Engineer: Which surface does this nanobody cover on thioredoxin from Blumeria hordei?

Target: MVIHTITSLDGYRELVRNHERVVVQFTADWCGPCKTIAPKLQELSEEFKNIHFTSANVDHSLDLCAEFNIKSIPSFIAVKNGNKNGHIVGGSYSSLRQIIEDLARP

Starting nanobody: QVQLQESGGGLVQAGGSLRLSCAVSGITGIPDGRYWYRQAPGKQRELVAIIKRDGRTTYADSAKGRFTISRDNTKNTVYLQMDNLKPEDTAVYYCNAARSRKLYWGQGTQVTVSS

Analyst: It covers the loop bearing the target's Trp30 and Cys31, and the loops and helix from Val58 to Ile73. Numbering is sequential along each chain, not by an antibody scheme. The structures and the effects of every replacement are computed rather than measured.

Engineer: What do p.Asp32Leu, p.Arg101Gln and p.Lys102Asp do in the binder?

Analyst: Together they are predicted to destabilize the complex. Originally, binder Asp32 rests against target Trp30, and binder Arg101 against target Cys31, Pro33 and Ile73. The mutant cannot be placed reliably, and no single replacement can be blamed.

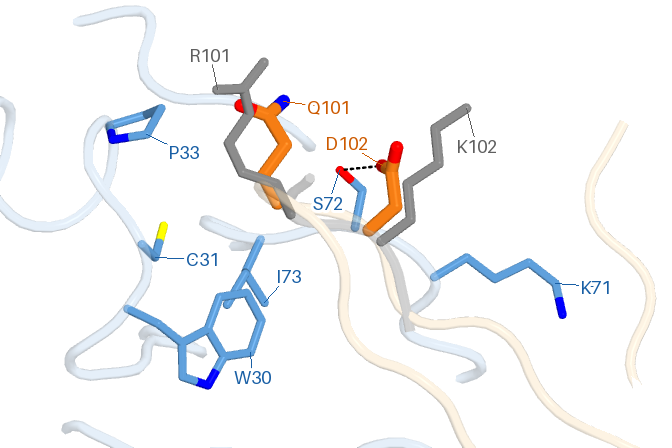
Binder p.Arg101Gln and p.Lys102Asp, with old side chains gray and new ones orange, beside target Cys31, Pro33 and Ile73 in blue. Dashes in these pictures mark polar contacts in a single prediction; the text goes by what most predictions agree on, which may be fewer bonds.

Engineer: And p.Tyr35His, p.Ile50Lys and p.Lys102Gln?

Analyst: This set is also predicted to destabilize the complex, leaving its arrangement uncertain. Binder Tyr35 hydrogen-bonds to target Asp59, and a shorter histidine might not reach, though that replacement isn't isolated.

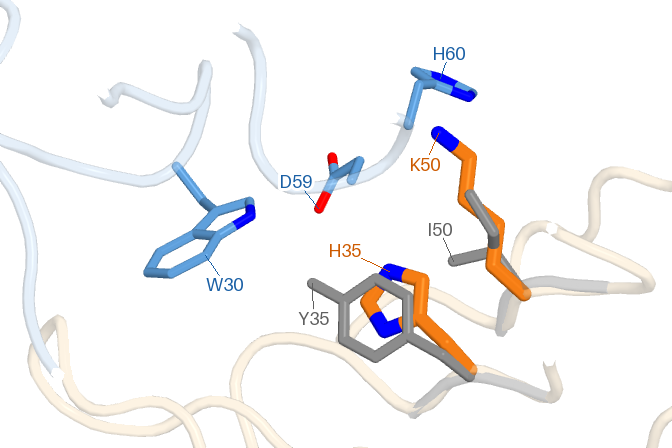
Binder p.Tyr35His and p.Ile50Lys, laid onto the earlier pose, near target Asp59 and His60.

Engineer: What about p.Lys52Tyr alone?

Analyst: It is predicted to stabilize the complex. In CDR2, the lysine only grazes target Asp59, whereas tyrosine lies against it and forms a hydrogen bond. A rigid ring with a hydroxyl seems to suit this spot better than a flexible positive charge. This mutant becomes the current lead.

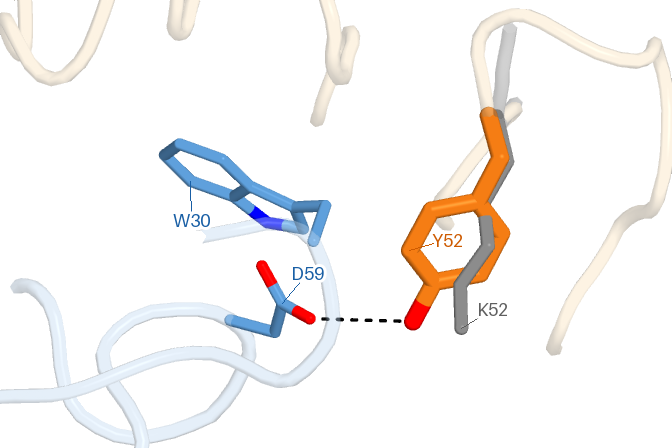
Binder p.Lys52Tyr with target Trp30 and Asp59.

Engineer: Suppose that lead takes p.Arg101Trp and p.Leu103Asp.

Analyst: The pair is predicted to destabilize the complex greatly, with no dependable placement. Binder Leu103, in CDR3, nestles against target Trp30, Val58 and Lys71. Burying a charge there is probably costly, although the tryptophan may contribute.

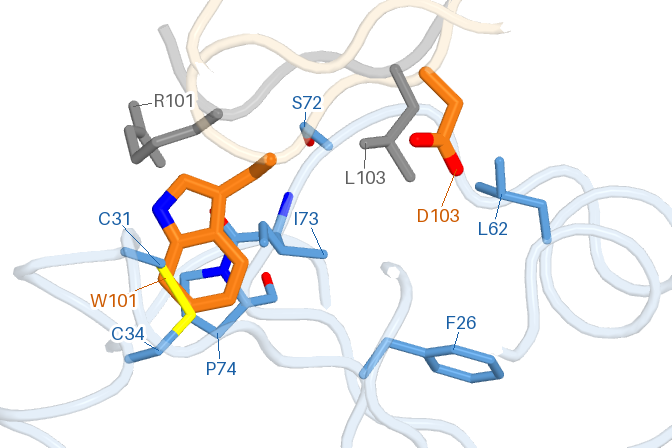
Binder p.Arg101Trp and p.Leu103Asp, laid onto the earlier pose, near target Cys31, Leu62 and Ile73.

Engineer: How does p.Lys102Ile fare?

Analyst: Destabilization is predicted. Both side chains only brush target Lys71 and Ser72, so the contacts don't explain the loss.

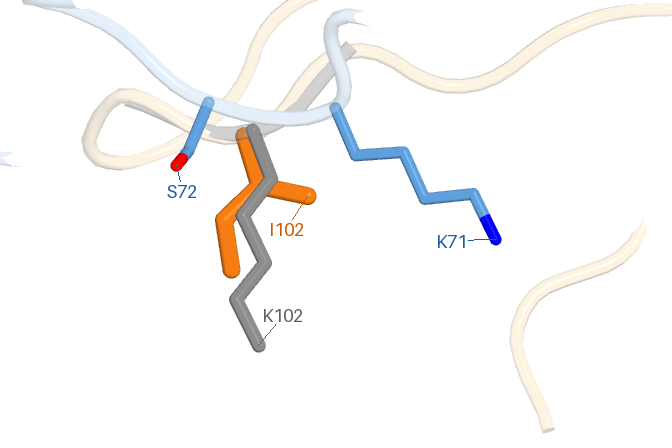
Binder p.Lys102Ile beside target Lys71 and Ser72.

Engineer: And p.Ala98Gly?

Analyst: It is predicted to destabilize the complex, and the binder's position becomes unclear. Binder Ala98 touches target Trp30. Glycine removes its methyl group and may loosen CDR3, at least in this sequence.

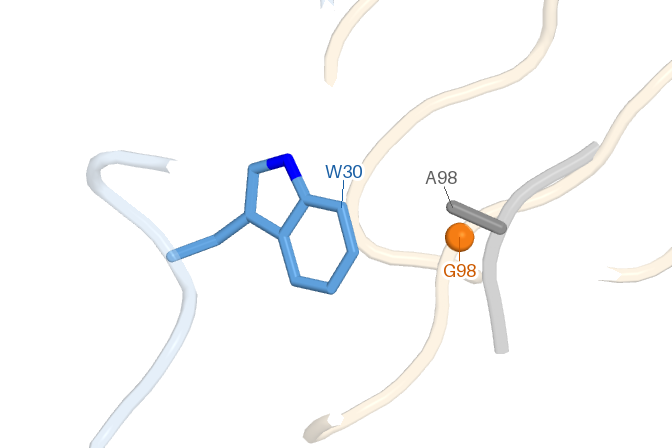
Binder p.Ala98Gly beside target Trp30.

Engineer: What follows from p.Ile50Trp, p.Tyr52Glu and p.Arg101Lys?

Analyst: A large predicted destabilization, without a trustworthy structure. In the current lead, binder Ile50 and Tyr52 both lean on target Asp59. Glutamate could repel that aspartate and tryptophan could crowd it, but the effects can't be separated.

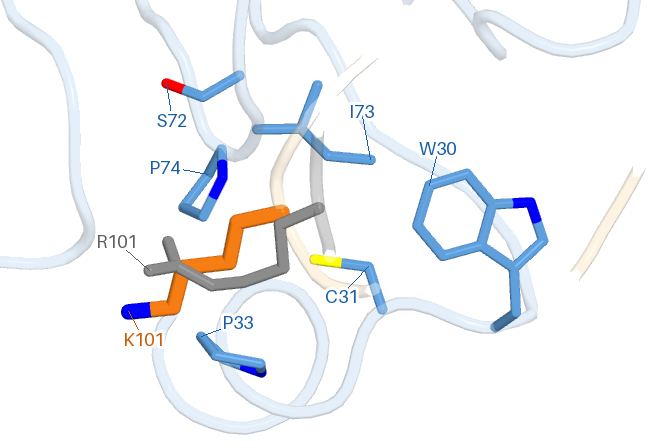
Binder p.Arg101Lys near target Pro33 and Ile73.

Engineer: What does p.Arg101Asn do by itself?

Analyst: It is predicted to leave stability about unchanged, so the current lead stays. Asparagine keeps the contacts with target Pro33 and Ile73, including the backbone-to-backbone hydrogen bond to Ile73, which needs no arginine. Binder Leu103 loses its packing against target Lys71.

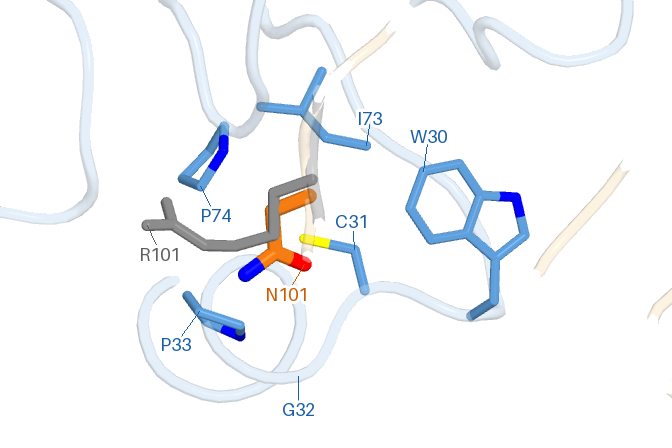
Binder p.Arg101Asn near target Pro33 and Ile73.

Engineer: And p.Ile50Arg, p.Arg101Trp and p.Lys102Ser?

Analyst: These are predicted to destabilize the complex severely. Larger side chains replace binder Ile50, beside target Asp59, and binder Arg101, beside target Pro33 and Ile73. Crowding is plausible, but the mutant's geometry is too uncertain to tell.

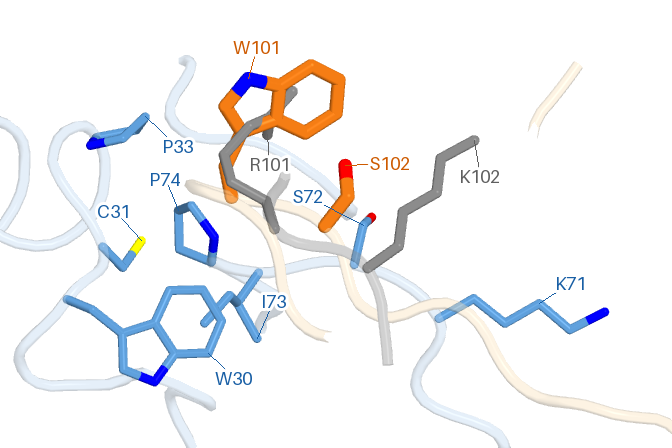
Binder p.Arg101Trp and p.Lys102Ser near target Pro33, Ser72 and Ile73.

Engineer: How about p.Gly33Ala, p.Arg99Lys and p.Arg101Asn?

Analyst: The trio is predicted to stabilize the complex and joins the current lead. Binder Ala33, in CDR1, gains a light touch on target Trp30. Binder position 99 still has no steady contact, and Asn101 preserves arginine's. Packing is lost between binder Asn96 and target Leu62, and between binder Trp105 and target Cys65. Since p.Arg101Asn alone is neutral, the gain probably involves one or both of its companions.

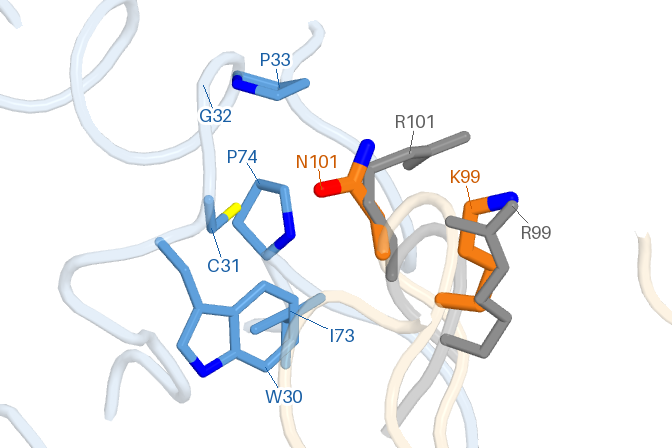
Binder p.Arg101Asn and p.Arg99Lys with target Trp30, Pro33 and Ile73.

Engineer: What happens with p.Asn96Thr, p.Asn101Ser and p.Leu103Met?

Analyst: They are predicted to destabilize the complex. Threonine loses a faint contact with target Leu62, and serine stops resting on target Pro33 and Ile73. Methionine trades packing against target Trp30 and Lys71 for Ile70. The backbone hydrogen bonds survive, suggesting that side-chain fit matters too.

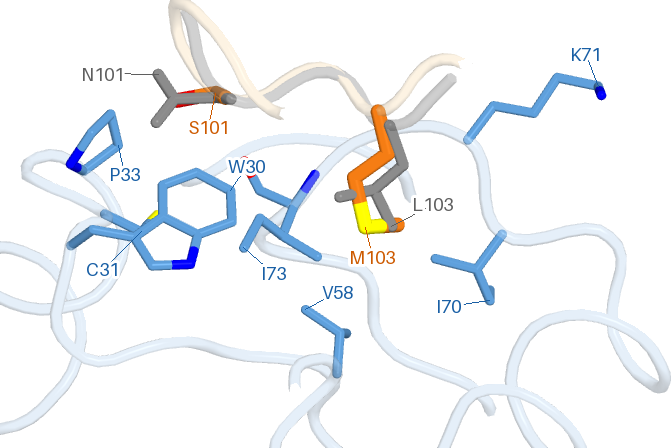
Binder p.Asn101Ser and p.Leu103Met near target Trp30, Val58, Ile70 and Ile73.

Engineer: And p.Thr58Glu, p.Ala98Gly and p.Asn101Asp?

Analyst: This combination is predicted to stabilize the complex, and all three carry forward. Binder Glu58 hydrogen-bonds to target His60, where the shorter threonine has no steady contact. Binder Gly98 eases off target Trp30, and Asp101 keeps only its backbone bond to target Ile73. Meanwhile binder Ala33 settles against target Trp30, binder Lys102 hydrogen-bonds to target Ser72, and binder Trp105 shifts from target Lys71 to Cys65. Glycine is unfavorable alone in an earlier lead, so its cost may be offset here.

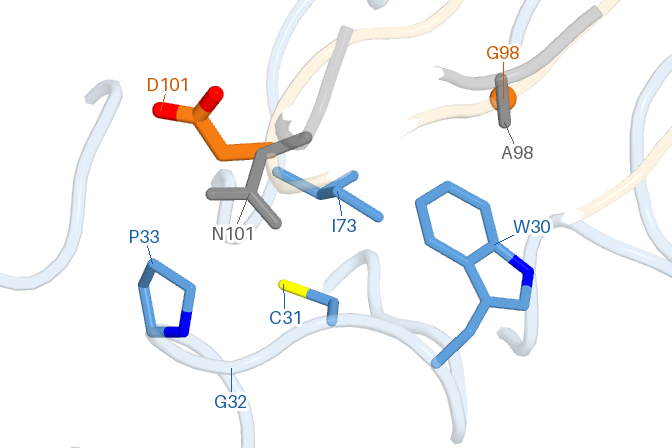
Binder p.Asn101Asp and p.Ala98Gly near target Trp30, Pro33 and Ile73.

Engineer: What of p.Ser100Asp with p.Lys102Ile?

Analyst: Strong destabilization is predicted, with no settled orientation. Binder Ser100 only skims target Trp30 and Cys31, but isoleucine cannot supply lysine's side-chain hydrogen bond to target Ser72, which may account for some of the loss.

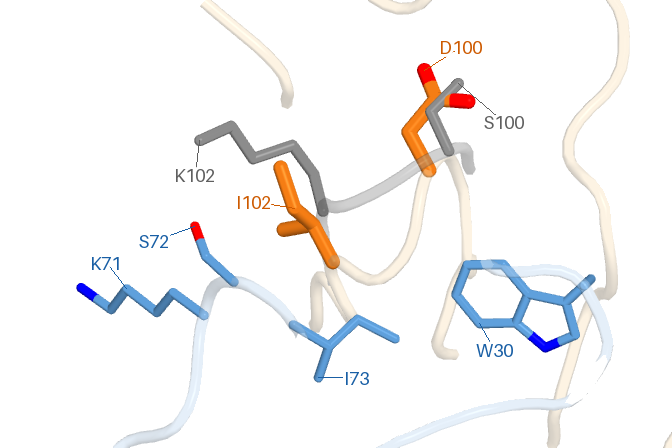
Binder p.Lys102Ile and p.Ser100Asp, laid onto the earlier pose, near target Trp30 and Ser72.

Engineer: And p.Asn96Lys with p.Ser100Asp?

Analyst: That pair is predicted to stabilize the complex and enters the current lead. Binder Asn96 merely grazes target Leu62, while the longer lysine donates a hydrogen bond to target Val58's backbone. Binder Asp100 remains as peripheral as serine. In the framework, Arg45 gains a salt bridge and a backbone hydrogen bond with target Asp63, and binder Trp105 returns from target Cys65 to Lys71. The contacts point toward the lysine, but no mutant isolates it.

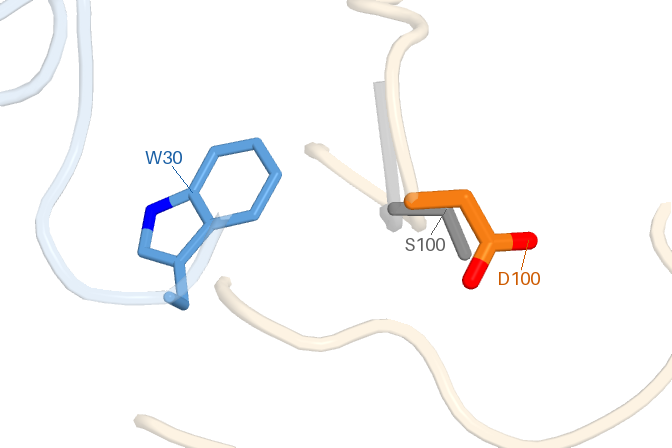
Binder p.Ser100Asp beside target Trp30.

Engineer: What do p.Tyr52His, p.Glu58Tyr and p.Asp101Leu give?

Analyst: They are predicted to destabilize the complex sharply, and no reliable arrangement emerges. Binder Tyr52 meets target Trp30 and Asp59, and binder Glu58 bonds to target His60, so disturbing both may undo CDR2's polar contacts. Leucine's share is unknown.

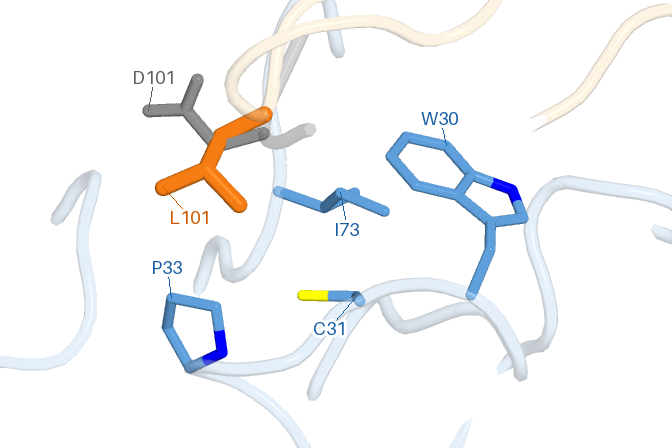
Binder p.Asp101Leu near target Pro33 and Ile73.

Engineer: And p.Gly98Ile with p.Asp100Trp?

Analyst: Here too the predicted destabilization is large and the placement doubtful. Both binder positions lightly touch target Trp30, and there may be too little room for this much bulk.

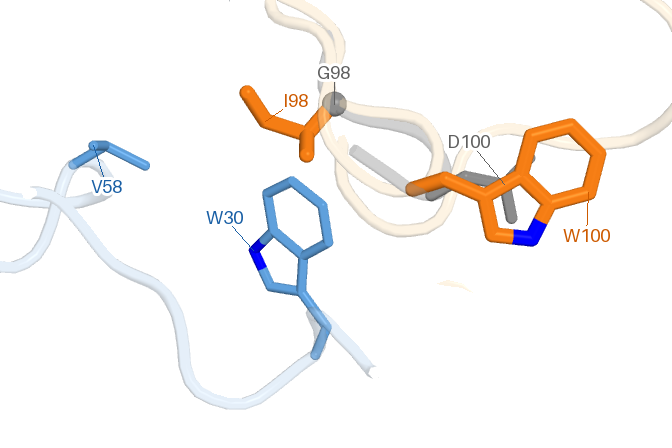
Binder p.Asp100Trp and p.Gly98Ile, laid onto the earlier pose, near target Trp30 and Val58.

Engineer: Which design comes out best overall?

Analyst: The lead carrying p.Gly33Ala, p.Lys52Tyr, p.Thr58Glu, p.Asn96Lys, p.Ala98Gly, p.Arg99Lys, p.Ser100Asp and p.Arg101Asp. Its complex is confidently modelled and predicted to be far more stable than the starting one.

Final nanobody: QVQLQESGGGLVQAGGSLRLSCAVSGITGIPDARYWYRQAPGKQRELVAIIYRDGRTEYADSAKGRFTISRDNTKNTVYLQMDNLKPEDTAVYYCKAGKDDKLYWGQGTQVTVSS

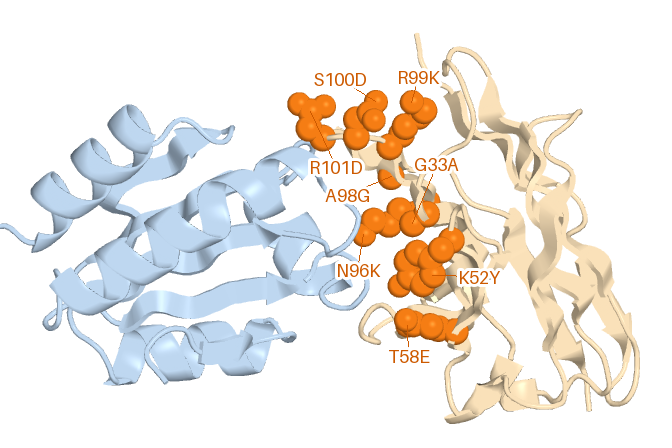
The final complex, with the target pale blue, the binder pale orange and side chains differing from the start as orange spheres.

Engineer: So what does this target want from a binder?

Analyst: The predictions favor hydrogen-bonding aromatics around target Asp59: binder Tyr35 and Tyr52, supported by Ile50. Only Tyr52 is isolated as an improvement. They also favor small binder residues at 33 and 98 beside target Trp30, hydrophobic Leu103 against target Trp30, Val58 and Ile70, and framework Tyr37 and Arg45 over target Leu62 and Asp63.

Binder positions 101 and 103 pair their backbones with target Ile73 and Lys71, and 101 accommodates arginine, asparagine or aspartate. Long polar side chains complete the interface, with binder Glu58 reaching target His60, Lys96 the backbone of target Val58, and Lys102 target Ser72.

The predictions disfavor replacing binder Lys102. On the weaker evidence of combined replacements, they also disfavor acids at binder positions 52 and 103, larger residues at 50 and 98, and tryptophan at 100 or 101.